Side-chain changes in an antibody Fv modeled against TsaB

The target was TsaB, the dimerization subunit of the tRNA threonylcarbamoyltransferase complex, from Candidatus Buchananbacteria.

Target sequence: MYLIINTAISKSLEVILAKNSTDFNIREIEGEYKQAENLLPLIKESLNNQHNNLEDIKGIAVVTGPGGFTALRIGVVTANVLAYALNVPVIGLNLTEFSNNEELIAKTMTKLKSTKTGGVVMPEYGREPNIS

Starting Fv, with heavy (HC) and light (LC) chains each numbered sequentially: VH: DVQLQESGPSLVKPSQTLSLTCSVTGDSITNTFWSWIRKFPGNRLEYMGYVDGDDYTYYNPSLKSRISITRDTSKNQYYLDLNSVTTEDTATYYCANFFTIYWGQGTLVTVSA VL: DIVLTQSPATLSVTPGNSVSLSCRASQSVIILLHWYQQKSHESPRLLIKYSKKRESGIPSRFSGSGSGTDFTLSINSVETEDFGMYFCQQLTSLPFTFGGGTKLEIK

Structure prediction before any mutation:
């Protein structure tokens, strides 16, 4: 299954566990300034609720921006460390690349198929001209 | 193989800026995050911060506005500046990759009048 | 910040005996914990990454275990080159904090 981390949404934290674009579960915690302490517990809780372990994760996606500087950093750093620990590929998707969760999941799966393990994702804090 | 090597002065006077260089070989500094870590007398280790592949930084709040981490991609080097040092900043300074798997040899910096 | 508490602070052992070193986290770090050895005047040497994975070139007498908040580094049949400092580090949240260390010394 695939793990998708989104800390770019204003005032919320979202974790998706997906087998494919039509078989997925979303967990969300609302709250500003709570991403650092809640992201890993939410991932672990999401896995437990699906009766899965960390080893079942085959790849990780993280929403790279635009978004709050601190919130994006938490998501991207967590994704990079976890992908390296599990020896799985990691990819980034910008908020402009998808309009809904099904599209996010589909693009995640496509990008991960062509991504080698060992890479690192960078946050995209919304600076010109690198975004336009 | 990735290799990291610290360089800079071994003695800095109080109130001055401590400036160190990390030279990286075996990878481009634009590909990942690069860290500074220090070890105090008495064996306490402190994660100081990083610079990422796009020149964005993270700094440990314990260092507040005293720390600056910069880079020069043409030299494949990144730098530590620590302002307004005191004798409590006496430590061995290490550069390391983001996952802290590769460490430099370390350089002892003494802050003394 | 996540606090890592290592115990014991000092561990005296006769070579040939086995020891266990403890690292306890103030909150869950899942498996994102490294173990390092550091001898005098050397840089830290990564022994165990992510709780259980022995780094390449590390002798098989070193092993790691644990998840969540409680982690153990085990050294079977301690050798004289094993004496020195041992540190744990968490990689779940910035700053990536370290434990206070355990000194392994000859009895």
């Amino acid at each position: 299954m695939y793990l998708i981390i989104n800390t770019a949404i204003s005032k919320s934290l979202e974790v998706i566990l997906a087998k494919n674009s039509t078989d997925f579960n979303i967990r969300e915690i609302e709250g500003e300034y709570k991403q650092a302490e809640n992201l890993l517990p939410l991932i672990k809780e999401s896995l437990n609720n699906q009766h899965n372990n960390l080893e079942d994760i085959k790849g990780i996606a993280v929403v790279t921006g635009p978004g709050g500087f601190t919130a994006l950093r938490i998501g991207v750093v967590t994704a990079n460390v976890l992908a390296y620990a599990l020896n799985v590929p990691v990819i980034g998707l910008n908020l402009t690349e998808f309009s809904n969760n099904e599209e996010l999941i589909a693009k995640t799966m496509t990008k991960l198929k062509s991504t080698k393990t060992g890479g690192v994702v960078m946050p995209e804090y919304g600076r010109e001209p690198n975004i336009s | 193989d990735v290799q990291l090597q610290e360089s800079g002065p071994s003695l800095v006077k109080p109130s001055q800026t401590l400036s160190l260089t990390c030279s990286v070989t075996g990878d481009s500094i634009t590909n990942t995050f690069w860290s500074w870590i220090r070890k105090f007398p008495g064996n306490r280790l402190e994660y100081m911060g990083y610079v990422d592949g796009d020149d964005y930084t993270y700094y440990n709040p314990s260092l507040k506005s005293r720390i600056s981490i910069t880079r020069d991609t043409s030299k494949n080097q990144y730098y530590l500046d620590l302002n307004s040092v005191t004798t409590e900043d006496t430590a061995t300074y290490y550069c390391a990759n983001f996952f802290t798997i590769y460490w430099g040899q370390g350089t002892l910096v003494t802050v003394s009048a | 910040d996540i606090v890592l508490t290592q115990s014991p602070a000092t561990l005296s052992v006769t070579p040939g005996n086995s020891v266990s070193l403890s690292c306890r986290a103030s909150q869950s770090v899942i498996i994102l914990l490294h173990w390092y050895q550091q001898k005098s005047h050397e840089s830290p040497r990564l022994l165990i990454k992510y709780s259980k994975k022995r780094e390449s070139g590390i002798p098989s007498r070193f092993s790691g275990s644990g998840s969540g908040t409680d982690f153990t580094l085990s050294i079977n049949s301690v050798e004289t080159e094993d004496f020195g400092m041992y540190f744990c580090q968490q990689l779940t949240s910035l700053p990536f904090t370290f434990g206070g260390g355990t000194k392994l010394e000859i009895k």

All structures and binding effects described here were computed, and experiments would be needed to confirm them.

The first variant combined HC p.Tyr50Val, p.Tyr56Leu and p.Phe99Leu with LC p.Thr92Ile. In the starting design, the initial template, HC Tyr50 grazed target Arg73 and Val77, HC Tyr56 lay against Tyr125 and Arg127, HC Phe99 contacted Asn80, Val81, Tyr84 and Val120, and LC Thr92 met Leu40. According to the structural model, these changes greatly decreased binding. No reliable pose emerged. Removing three aromatic rings probably cost too much packing, although no single change could be blamed.

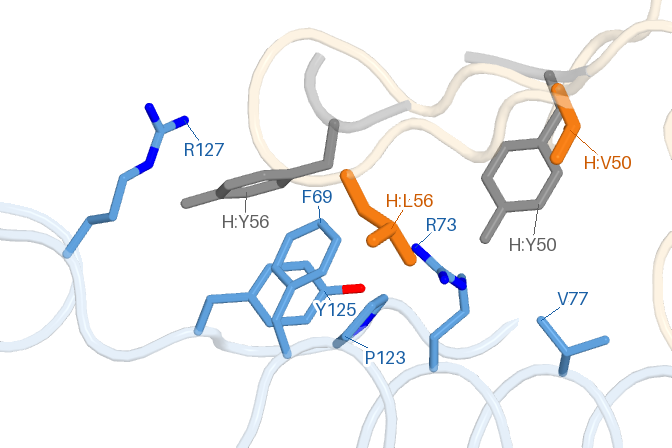
HC p.Tyr56Leu and p.Tyr50Val on the template's pose near target Arg73, Val77, Tyr125 and Arg127, with old side chains gray, new ones orange and target residues blue. Only one of the repeated predictions is pictured each time, with dashes for its possible hydrogen bonds; the description keeps to bonds found in a majority of the models.

LC p.Leu94Pro replaced a CDR3 leucine resting on target Val77. Carrying this change, the binder was predicted to bind worse than the template. Proline only brushed Arg73 and Val77, and a new hydrogen bond from the HC Thr57 backbone to Arg73 did not compensate. Its compact ring apparently lacked leucine's reach.

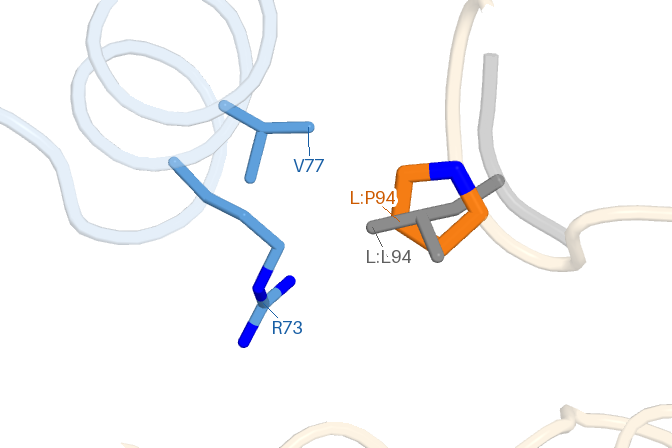
LC p.Leu94Pro beside target Arg73 and Val77.

Next came HC p.Thr32Arg, p.Asp52Met and p.Ile101Pro with LC p.Leu32Gly. HC Thr32 had skimmed target Val120 and Met122, while HC Asp52 packed against Met122, HC Ile101 against Tyr84, and LC Leu32 against Val81 and Leu82. Modeling suggested that the binder lost much of its affinity. It could not be placed confidently. Glycine may have left a hydrophobic gap, and proline may have distorted HC CDR3.

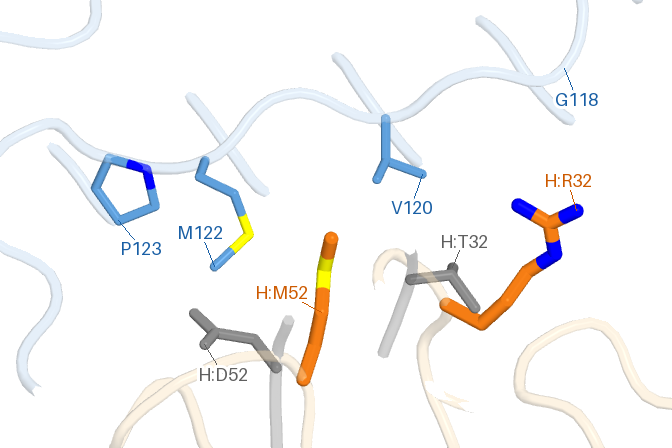
HC p.Asp52Met and p.Thr32Arg near target Val120, Met122 and Pro123.

HC p.Asp52Gly and p.Ile101Val shortened the side chains touching target Met122 and Tyr84, respectively. In silico, affinity declined relative to the template. The pose shifted, with valine still against Tyr84 but glycine hardly reaching Met122. Lost packing on Met122 was a plausible cause, though neither change was tested alone.

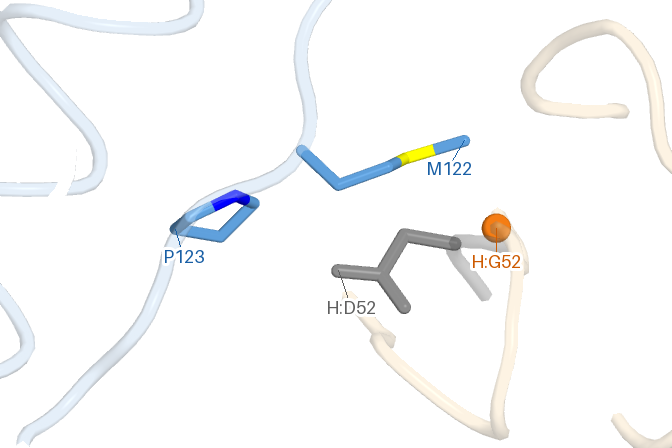
HC p.Asp52Gly beside target Met122 and Pro123.

Another variant joined HC p.Thr32Phe and p.Phe98Val to LC p.Leu32Met and p.Lys53Tyr. HC Thr32 lay near target Val120 and Met122, HC Phe98 covered Val77, LC Leu32 contacted Val81 and Leu82, and LC Lys53 hydrogen-bonded to the Ala85 backbone. The model indicated a sharp decrease in binding. Without a dependable pose the cause remained unclear, but losing the lysine's hydrogen bond may have contributed.

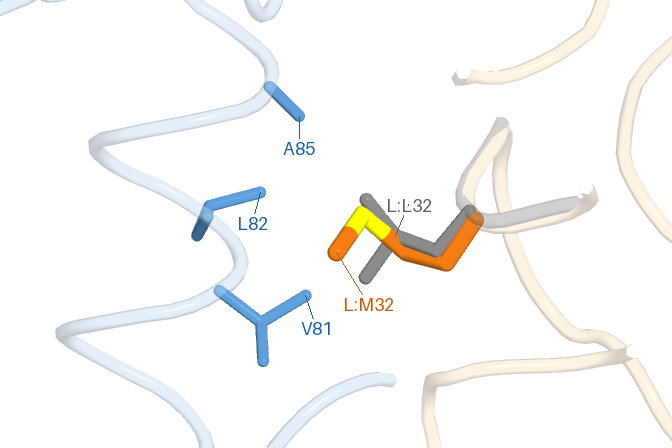
LC p.Leu32Met on the template's pose near target Val81, Leu82 and Ala85.

HC p.Tyr50Lys altered a CDR2 residue in slight contact with target Arg73 and Val77. With lysine there, the binder was expected to bind worse than the template. The pose moved, leaving the lysine just touching Ala36. The ring may have supported the binding surface, and a positive charge would be a poor neighbor for Arg73.

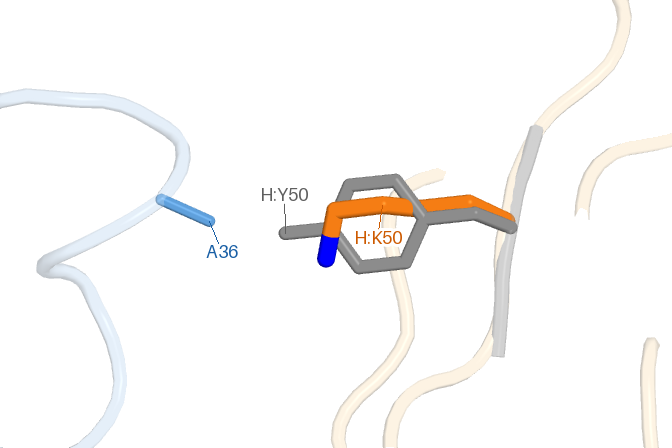
HC p.Tyr50Lys near target Ala36, with the old binder laid onto the new pose.

HC p.Gly53Ser was then combined with LC p.Leu91Phe, p.Thr92Tyr and p.Phe96Leu. LC Thr92 packed against target Leu40, whereas the others made only glancing contacts: HC Gly53 with Met122, LC Leu91 with Val81, and LC Phe96 with Val77 and Val81. Modeling suggested a large loss of affinity. No convincing complex formed, and any of the changes could have been responsible.

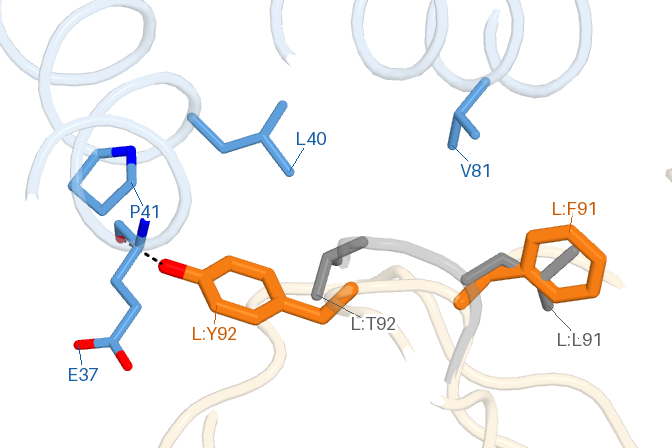
LC p.Thr92Tyr and p.Leu91Phe near target Glu37, Leu40, Pro41 and Val81.

LC p.Phe96Leu alone tested the ring that grazed target Val77 and Val81. In silico, affinity fell far below the template's. Again there was no reliable pose, so this change could have sufficed to explain the preceding result. Such light contacts did not account for the effect. The ring may instead have braced the junction of HC and LC.

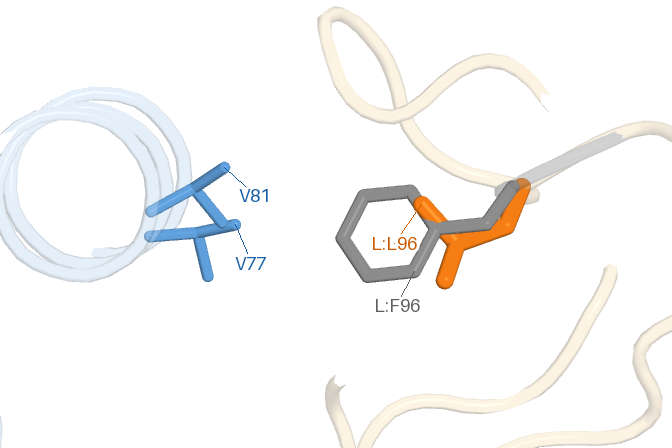
LC p.Phe96Leu on the template's pose beside target Val77 and Val81.

HC p.Asp54Lys reversed the charge of a CDR2 residue lying against target Met122. According to the structural model, this increased binding. Lysine kept that packing and formed a salt bridge with Glu124, suggesting that a long, positive side chain suited this acidic spot. The variant became the template.

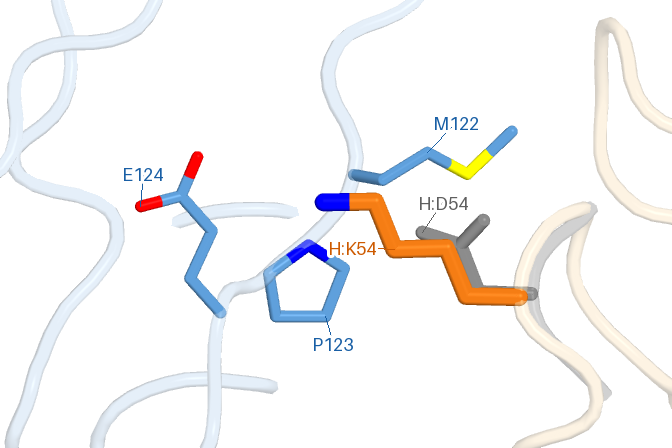
HC p.Asp54Lys beside target Met122, Pro123 and Glu124.

HC p.Asn31Asp and p.Asp52Glu were introduced with LC p.Ile31Thr and p.Phe96Met. In this template, HC Asn31 brushed target Val120 and Met122, HC Asp52 met Met122, LC Ile31 had no consistent partner, and LC Phe96 packed against Val77. Carrying these changes, the binder was predicted to bind far worse. HC Glu52 and HC Tyr50 gained hydrogen bonds to Tyr125 and Arg73, respectively, but LC Met96 made no stable contact and HC Lys54 lost both Met122 and Glu124. Those losses, including once more the ring at LC 96, probably outweighed the gains.

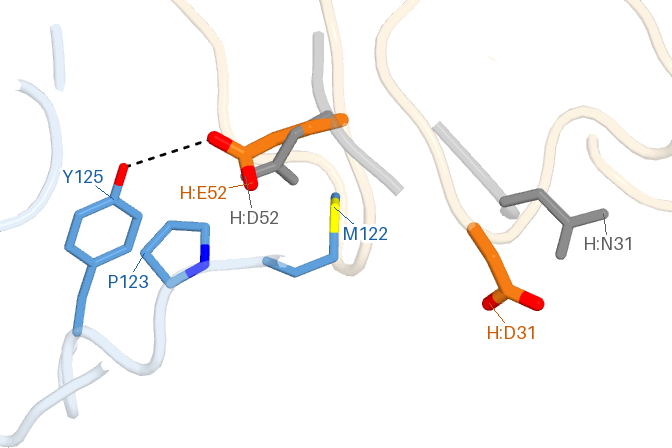
HC p.Asp52Glu and p.Asn31Asp near target Met122, Pro123 and Tyr125.

HC p.Asp55Gly removed a side chain with no regular target contact, while LC p.Tyr50Phe took the hydroxyl from a ring lying on target Tyr84 and Ala85. Modeling suggested that the binder gained affinity. LC Phe50 additionally reached Val81, HC Gly55 approached Pro129 and Asn130, and HC Tyr56 gained packing against Arg127, although the HC Lys54 salt bridge disappeared. Either a less polar ring or a more flexible, less acidic loop could have helped. Both changes entered the template.

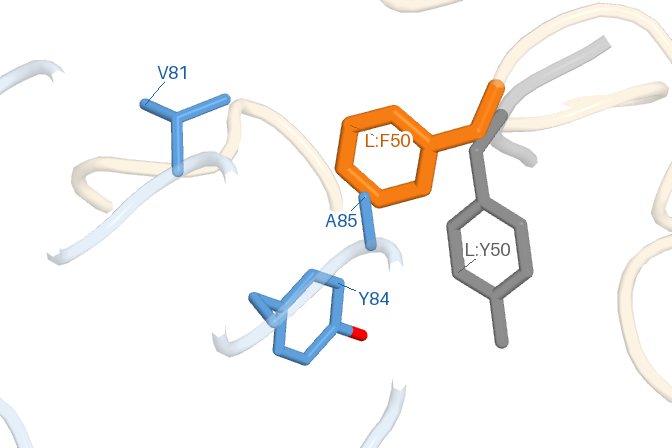
LC p.Tyr50Phe beside target Val81, Tyr84 and Ala85.

HC p.Tyr56Asn and p.Thr100Asn were paired with LC p.Phe50Tyr and p.Thr92Ala. HC Tyr56 had spanned target Tyr125 and Arg127 through Pro129, hydrogen-bonding to the Arg127 backbone, while HC Thr100 had no steady partner. LC Phe50 covered Val81, Tyr84 and Ala85, and LC Thr92 met Leu40. In silico, affinity was on par with the template, which was kept. HC Asn56 retained only Tyr125, LC Tyr50 lost Val81, and LC Ala92 scarcely reached Leu40. The contacts did not explain this tolerance.

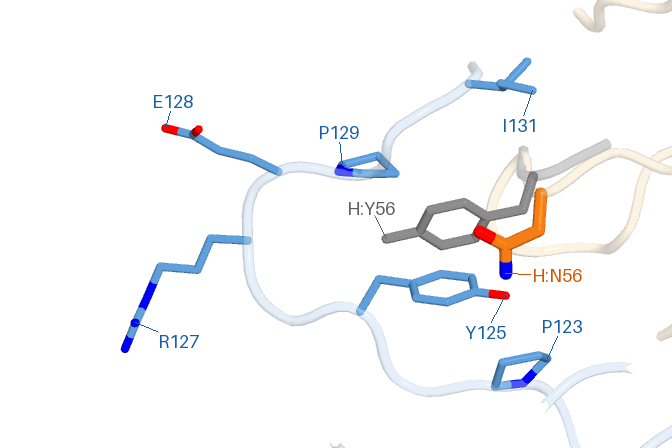
HC p.Tyr56Asn near target Tyr125, Arg127, Glu128 and Pro129.

HC p.Phe33Tyr and p.Phe98Leu accompanied LC p.Ile30Trp and p.Ile31Phe. The original residues had contacted target Met122, Val77, Leu40 and Leu54, respectively. According to the structural model, the combination increased binding. HC Tyr33 packed against Val120 and Met122 and hydrogen-bonded to Asn80 and the Val121 backbone. LC Trp30 spread across Leu40, Ile43, Lys44, Leu47 and Leu54, while LC Phe31 covered Leu54, Leu82 and Ala85. Neither HC Leu98 nor LC Phe96 now packed against Val77. Broader hydrophobic coverage and the hydrogen bonds probably outweighed that loss, and all four changes were carried forward without being separated.

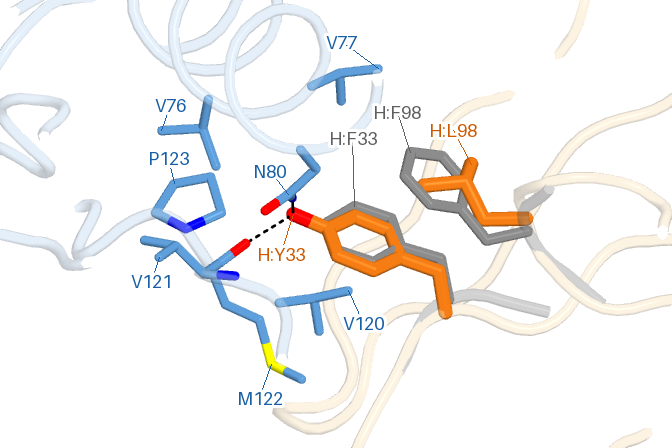
HC p.Phe33Tyr and p.Phe98Leu near target Val77, Asn80, Val120, Val121 and Met122.

LC p.Leu91Val shortened a CDR3 side chain that skimmed target Val81. With this change, the binder was predicted to bind like the template, which was retained. Valine made the same marginal contact, suggesting that either aliphatic residue sufficed.

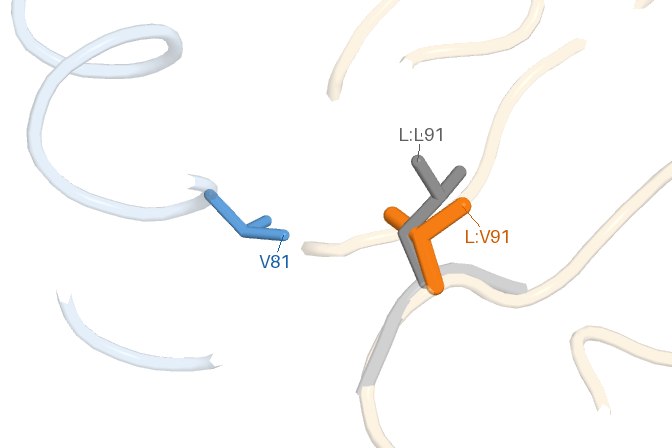
LC p.Leu91Val beside target Val81.

The best design therefore carried HC p.Phe33Tyr, p.Asp54Lys, p.Asp55Gly and p.Phe98Leu with LC p.Ile30Trp, p.Ile31Phe and p.Tyr50Phe. Its interface was modeled confidently, and its predicted binding far exceeded that of the starting design.

Final sequence: VH: DVQLQESGPSLVKPSQTLSLTCSVTGDSITNTYWSWIRKFPGNRLEYMGYVDGKGYTYYNPSLKSRISITRDTSKNQYYLDLNSVTTEDTATYYCANLFTIYWGQGTLVTVSA VL: DIVLTQSPATLSVTPGNSVSLSCRASQSVWFLLHWYQQKSHESPRLLIKFSKKRESGIPSRFSGSGSGTDFTLSINSVETEDFGMYFCQQLTSLPFTFGGGTKLEIK

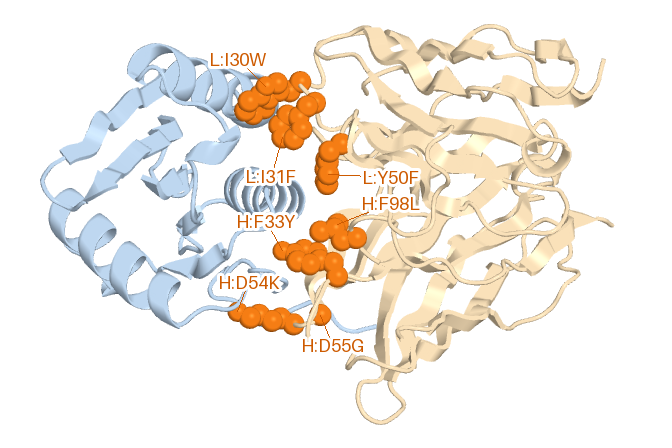
The final complex, with the target pale blue, the binder pale orange and side chains differing from the start as orange spheres.

Overall, the predictions favored broad hydrophobic coverage of the target's helices: large aromatics at LC 30 and 31 over Leu40, Leu54 and their neighbors, rings at LC 50 and HC 99 over Val81 and Tyr84, and leucines at LC 32 and 94 against Leu82 and Val77. Around the target's Met122 loop, they favored tyrosine at HC 33 and lysine over aspartate at HC 54, although its salt bridge did not persist. LC Lys53 supplied a hydrogen bond to the Ala85 backbone, while HC 56 and LC 91 and 92 appeared to tolerate smaller residues. The changes to avoid were proline at LC 94, lysine at HC 50, probably glycine at HC 52, and especially loss of the ring at LC 96, despite its limited contact with the target.